Substitutions in an antibody Fv against a LexA family protein

The binder covers a patch of loops and short strand segments on a LexA family protein from Enterobacteriaceae. Prolines, tyrosines and other side chains suited to close packing lie there among polar and charged groups. The structures and effects described here come from a structural model and are plausible predictions, none verified by experiment.

Target sequence: RREVSALTDARKTLAYDFFRILRAPHEYVVRNRPSTFFVRAAGLSMINAGINDGAILVVDRSLTARHGSIVVALVDGEFTVKILHTYPELLLMPSNPAYKPIRVNPESLEIWGVVTFALNQFSHVHAR

Starting design: VH: QVQLQQSGSELVRPGASVKLSCKASGYTSPFASIHWVKQRPGQGLEWIGTIATWDGYTYYDEKFKNKATLTVDTSSSTAFMQLSSLTSEDSAVYFCTREDYPDRNVHSLDYWGQGTLVTVSA VL: QAVVTQESALTTSPGETVTLTCRSSTGAVTEDNPANWVQEKPDHFFTGLIGDTSYRLPGVPARFSGSLIGHKAALTITGAQTEDESVYFCALLINGLWVFGGGTKLTVL

This is the structural model for those sequences.
Amino acid sequence: RREVSALTDARKTLAYDFFRILRAPHEYVVRNRPSTFFVRAAGLSMINAGINDGAILVVDRSLTARHGSIVVALVDGEFTVKILHTYPELLLMPSNPAYKPIRVNPESLEIWGVVTFALNQFSHVHAR
Amino acid sequence: QVQLQQSGSELVRPGASVKLSCKASGYTSPFASIHWVKQRPGQGLEWIGTIATWDGYTYYDEKFKNKATLTVDTSSSTAFMQLSSLTSEDSAVYFCTREDYPDRNVHSLDYWGQGTLVTVSA
Amino acid sequence: QAVVTQESALTTSPGETVTLTCRSSTGAVTEDNPANWVQEKPDHFFTGLIGDTSYRLPGVPARFSGSLIGHKAALTITGAQTEDESVYFCALLINGLWVFGGGTKLTVL
Repeated sequence: RREVSALTDARKTLAYDFFRILRAPHEYVVRNRPSTFFVRAAGLSMINAGINDGAILVVDRSLTARHGSIVVALVDGEFTVKILHTYPELLLMPSNPAYKPIRVNPESLEIWGVVTFALNQFSHVHAR
Repeated sequence: QVQLQQSGSELVRPGASVKLSCKASGYTSPFASIHWVKQRPGQGLEWIGTIATWDGYTYYDEKFKNKATLTVDTSSSTAFMQLSSLTSEDSAVYFCTREDYPDRNVHSLDYWGQGTLVTVSA
Repeated sequence: QAVVTQESALTTSPGETVTLTCRSSTGAVTEDNPANWVQEKPDHFFTGLIGDTSYRLPGVPARFSGSLIGHKAALTITGAQTEDESVYFCALLINGLWVFGGGTKLTVL
């Protein structure tokens, strides 16, 4: 077991710690319980932003989206996860060069929430 | 490697129209915006407008709205700019440049064509 | 009409740090006015250096950096080299339109 004081000293001089253990990760990612939701991502359009197919997204609906925010948006009756671009023009941008940008009409765009974290699953877990 | 090859120089009379081309090659994504820029001797650069290659959408600086028309032919990876009603004020070198959408959500004018000289003389 | 202003000329020496600036006639340059920096070598050879104010494009040497300094966009060359002798243009996004500056001629002696 590593001593807490030894970890503190390493952080002061150099960051040689390999990891920091978080005992209650839900408290780390859920900053406002009434506004925080978990949704499952599907597809590959955000793979270069580190969002794998099947990732669980932590979405905060109280945040105001701005240029560069990863958002869950409703476009033409369908939800999508993209990067919001507000300049030079209004676009929903994929993070994958094989996918085309989506040009949106401000009147038809609804930002459902801002993605704050993505949880990629690497080990398969079955629930019964 | 990305290259933008522009058409050759043009010598035209006042009142005529000219259509300039910008052929893209070597890029990894077909989704980009092509911007057009004017450079007169002794002047800085003037942004004319842009065209998106995936849907053909255009927008222009107001001073060029009735001067320039941007189009794209996706099958040949070529963008075009037509300049109409030419006057001596339109004599300049015209550049195309690519705005690519890199993975980090950055808008940049990364690659430039070699320029096309347009000379309008009576 | 918005005007973007750059120094007309600057002189530096190899190894020195030089900063080029880019000012807007409409007010302070902020994150709402992202800057692009472009290098022009002789015979109209243009290459991009910086996008979105501070993003160094792939392949651009690490001595080039972009930032906001005060009310202006800035291109800093840390440890200038003789090959950096060029004209440098900035473009600012102002009211939804790109506006280029007049260019700064950098001489490295």

Binder residues are marked VH or VL and numbered sequentially along each chain. Each variant is made from, and compared with, the reference: the best design so far, initially the starting design.

Is VH F31L bad news for binding? Yes, very bad news, the model predicts. In the reference, this CDR-H1 phenylalanine lies against target Y99, K100 and P101. With leucine, the binder cannot be placed reliably. Leucine is also hydrophobic, so the site probably needs the broad, flat face of the ring. VH F31 stays.

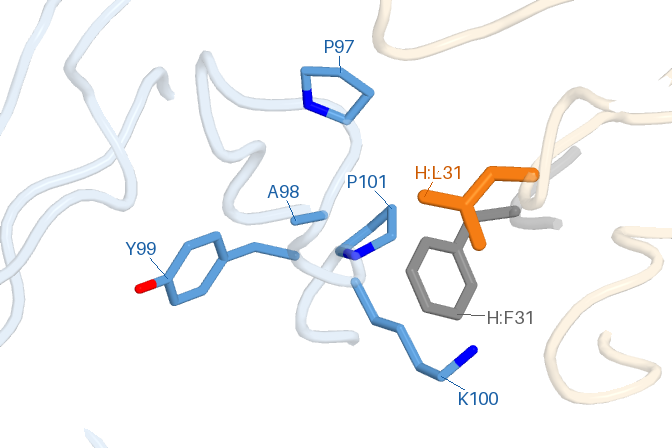
VH F31L beside target Y99, K100 and P101, with the old side chain in gray, the new one in orange and target residues in blue. In every panel, a dashed line is a polar contact in that particular model; the text counts only contacts that most of the models share.

What is the effect of VH Y57S on binding? Strongly unfavourable: predicted binding suffers, and the variant is dropped. The CDR-H2 tyrosine rests against target R103, which also forms a salt bridge with VH D55. The variant has no dependable bound structure. Serine keeps a hydroxyl but is presumably too short to replace a ring lying along an arginine.

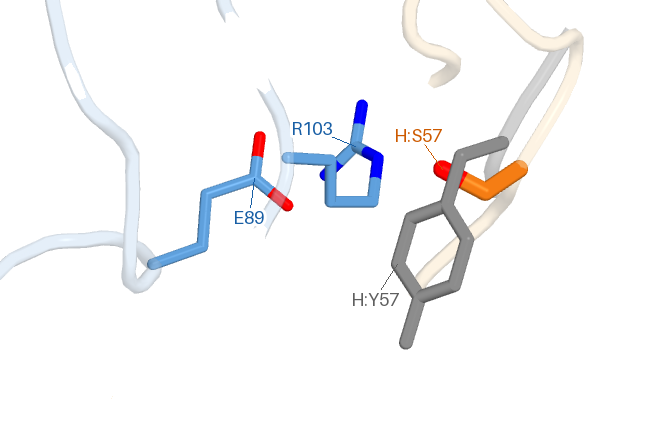
VH Y57S overlaid on the reference pose, near target E89 and R103.

Is the VH A52Y/D103L/H107R variant a stronger or weaker binder than the reference? Much weaker, by prediction. VH A52 in CDR-H2 only grazes target R103. In CDR-H3, VH D103 hydrogen-bonds to target N48 and, through its backbone, S95, while VH H107 hydrogen-bonds to target H85 and touches P88. The model finds no convincing fit for the variant. Lost polar partners or added bulk could be responsible, but no substitution can be singled out, and none is kept.

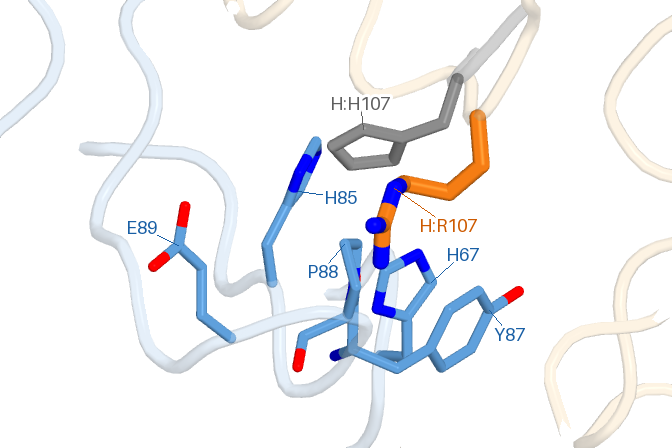
VH H107R overlaid on the reference pose, near target H85, Y87, P88 and E89.

Is VH R104G expected to increase affinity? Yes, an increase is expected, and this variant becomes the reference. The CDR-H3 arginine has no consistent partner on the target, whereas the glycine backbone hydrogen-bonds to target H85. VH Y101 now also meets H85, and the VL E31 backbone bonds to target Y87. In exchange, VH N105 loses its bond to target H85 and VH H107 its packing against target P88. Glycine's small size and flexibility may let the loop settle more comfortably.

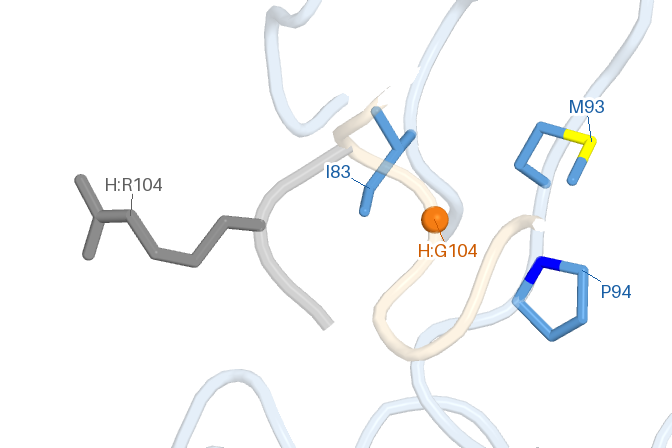
VH R104G near target I83, M93 and P94, with the earlier binder overlaid on the new pose.

How does VH Y101D change affinity? It probably lowers it sharply, according to the model. This CDR-H3 tyrosine covers target H85 and M93, both in strands, and with aspartate the binding position becomes uncertain. A short, charged side chain is likely a poor partner for methionine and costly to shield from water. The tyrosine is retained.

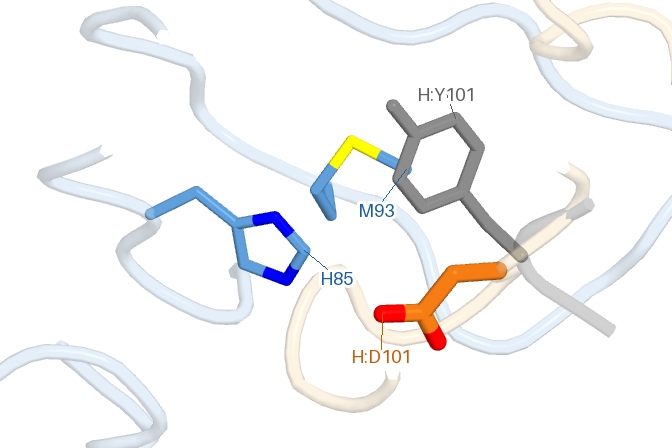
VH Y101D overlaid on the reference pose, beside target H85 and M93.

Does binding survive VH F31V/Y101F/D103E intact? No, it is predicted to weaken greatly, so the reference stands. VH F31 spans target A98 through P101, VH Y101 contacts target H85 and M93, and the VH D103 backbone bonds to target S95. No trustworthy complex emerges for the variant. Losing the ring at VH 31 is a reasonable suspect, given the leucine result, but the missing tyrosine hydroxyl and the longer acidic side chain may also matter.

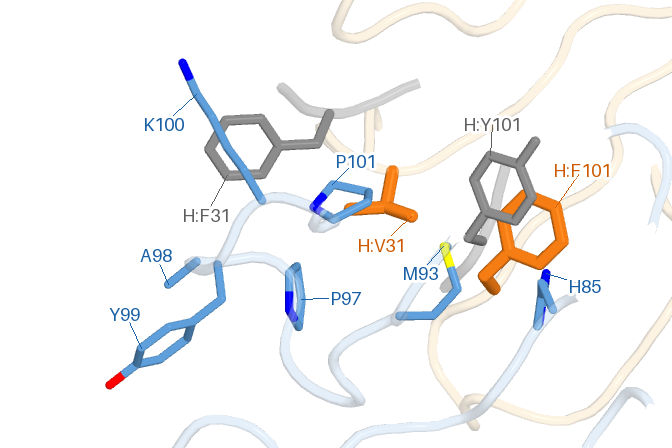
VH F31V/Y101F with target H85, M93 and the stretch from P97 to P101.

May I ask whether VH D55N/D103S/G104N is bad news for binding? Yes, the predicted loss is large, and the variant is set aside. It removes the CDR-H2 charge that pairs with target R103 and alters the CDR-H3 residues whose backbones bond to target S95 and H85. The model cannot settle on a bound arrangement. A broken salt bridge or a reshaped loop could explain this, and the variant does not separate them.

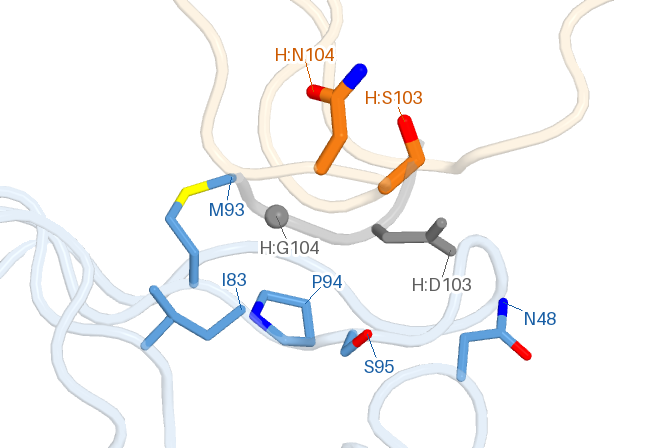
VH D103S/G104N overlaid on the reference pose, near target N48, M93, P94 and S95.

How would you characterise the effect of VL D52F? Unfavourable: modelled binding suffers, and the reference is unchanged. The CDR-L2 aspartate makes no lasting contact, while phenylalanine reaches target H67 and Y87. Elsewhere, however, VH S29 loses its hydrogen bond and packing with target P97, and the VH D103 backbone loses its bond to target S95. The new packing seems to come with a less favourable fit overall.

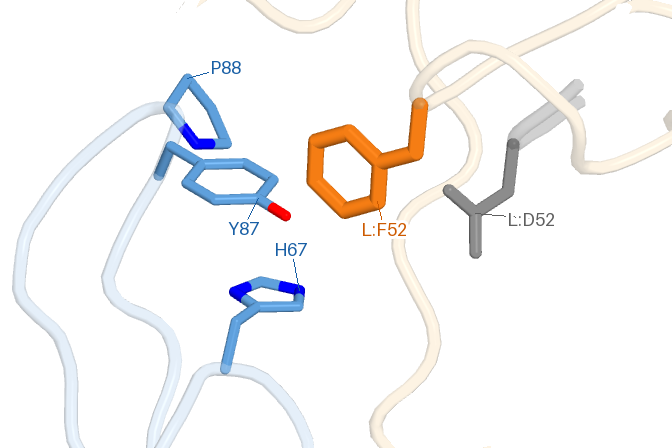
VL D52F beside target H67, Y87 and P88.

Is the VH Y57R/P102D/G104P variant stronger or weaker than the reference? Far weaker in the prediction, and it is not kept. In the reference, VH Y57 lies against target E89 and R103, VH P102 brushes target N48, and the VH G104 backbone bonds to target H85. The variant's placement is too uncertain to read contacts from. Arginine might repel target R103, and both removing and introducing a proline could distort CDR-H3.

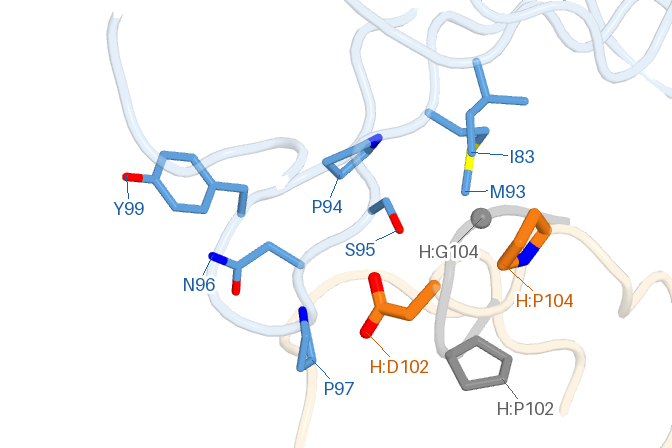
VH P102D/G104P overlaid on the reference pose, near target I83 and M93 through P97.

Is VH P30H/E99Q together with VL D52F expected to increase affinity? Yes, a large increase is expected, and all three substitutions enter the reference. In CDR-H1, VH H30 only skims target P97, as the proline does. In CDR-H3, VH Q99 lightly touches target P88 and E89, where the glutamate has no stable contact. VL F52 packs against target Y87. Meanwhile VH Y101 gains target L91 and VH V106 gains target H85 and P88, although VH S29 lets go of target P97 and VL E31 loses its bond to target Y87.

Since VL D52F alone is unfavourable, at least one VH substitution must matter, alone or in combination. Removing a negative charge near target E89 may help CDR-H3 approach, but no variant isolates that change. The VH S29 contacts vanish in both variants carrying VL F52, so they appear dispensable.

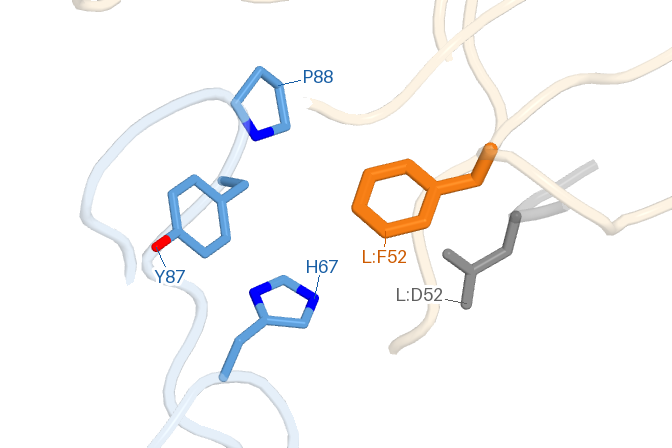
VL D52F with target H67, Y87 and P88.

How does VH F31D change affinity? It probably lowers it, by the model's estimate, so phenylalanine stays. Aspartate still touches target K100 and P101 and adds a salt bridge to K100. But its contact with target Y99 is gone, as is the packing of VH W54 against target K100. The charge pair may explain why this variant keeps a defined pose where the leucine variant of the starting design does not, yet it apparently cannot replace the ring.

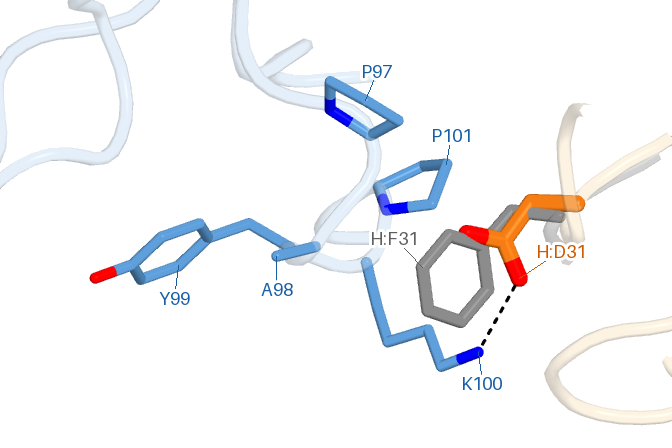
VH F31D beside target Y99, K100 and P101.

Does binding survive VH Y57Q/Y101F with VL D32L intact? No, computed binding weakens severely, and the variant is discarded. In the reference, VH Y57 leans on target R103, VH Y101 sits against target L91 and M93, and VL D32 in CDR-L1 both touches and hydrogen-bonds to target Y87. No clear binding mode remains. VH Y101F again comes with other substitutions, so the value of the tyrosine hydroxyl is unresolved.

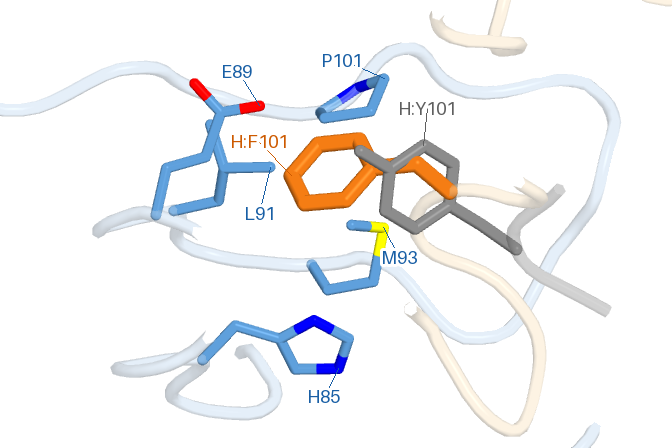
VH Y101F overlaid on the reference pose, near target H85, L91 and M93.

Is VL P34K bad news for binding? Yes, the model predicts a steep decline, and proline is retained. This CDR-L1 residue nestles against target Y87, and with lysine the binder finds no well-defined position. Proline packs well against aromatic rings and stiffens a loop, and a long, charged side chain probably does neither job as well here.

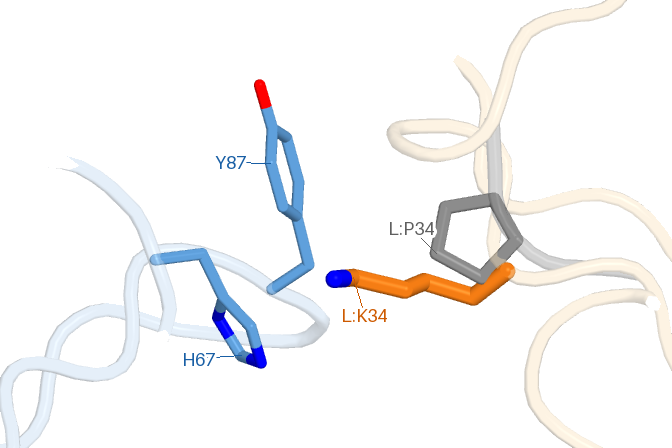
VL P34K overlaid on the reference pose, near target H67 and Y87.

What effect does VL N36V have on binding? A favourable one: predicted binding improves, and the variant becomes the reference. Neither asparagine nor valine at this CDR-L1 position contacts the target consistently, but VH Q99 now packs against target P88. Valine may help position CDR-H3 from within the antibody, though the contacts do not establish how.

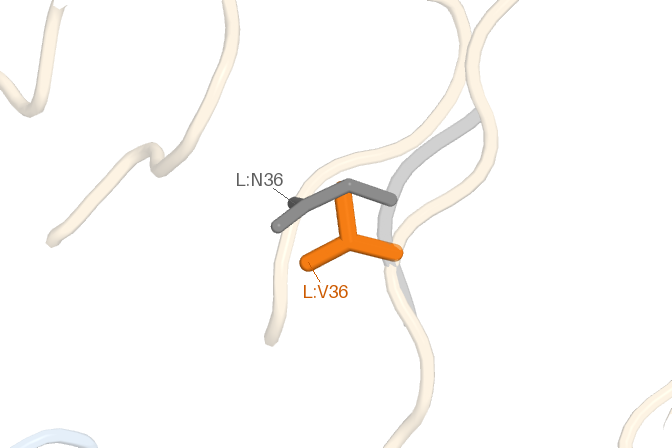
VL N36V, with no target residue close enough to be drawn.

The best design overall carries VH P30H/E99Q/R104G and VL N36V/D52F, and is predicted to bind far better than the starting design.

Final design: VH: QVQLQQSGSELVRPGASVKLSCKASGYTSHFASIHWVKQRPGQGLEWIGTIATWDGYTYYDEKFKNKATLTVDTSSSTAFMQLSSLTSEDSAVYFCTRQDYPDGNVHSLDYWGQGTLVTVSA VL: QAVVTQESALTTSPGETVTLTCRSSTGAVTEDNPAVWVQEKPDHFFTGLIGFTSYRLPGVPARFSGSLIGHKAALTITGAQTEDESVYFCALLINGLWVFGGGTKLTVL

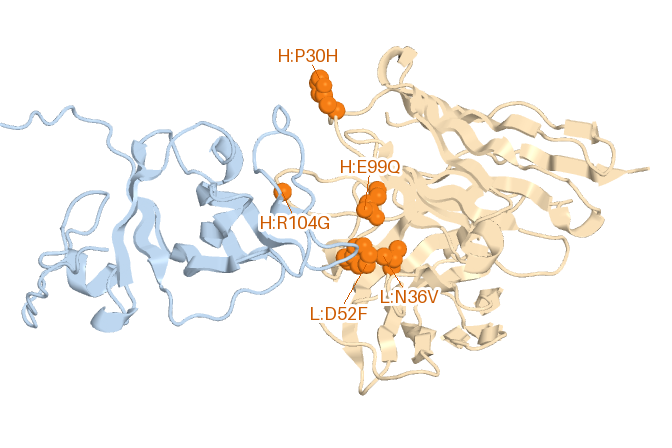
The final complex, with the target in pale blue, the binder in pale orange and side chains that differ from the start as orange spheres.

What does this target want from a binder? The predictions favour aromatic side chains spread across the patch: VH F31 against target Y99, K100 and P101, VH W54 against target L91, K100 and P101, and VH Y101 over target H85, L91 and M93. At target R103, they favour the ring of VH Y57 alongside the negative charge of VH D55. Around target H85 and P88, they favour glycine at VH 104 with its backbone hydrogen bond, and uncharged packing from VH Q99 and V106. Target Y87 and P88 are met by the nonpolar VL P34, F52 and L93, although VL F52 is favoured only in the company of VH P30H/E99Q. Valine at VL 36 appears to help indirectly.

The predictions argue against trading the rings at VH 31, 57 and 101 for smaller, non-aromatic side chains, and against lysine at VL 34. They also warn against judging a substitution by the contact it adds, since a new salt bridge or new packing can accompany a poorer interface overall.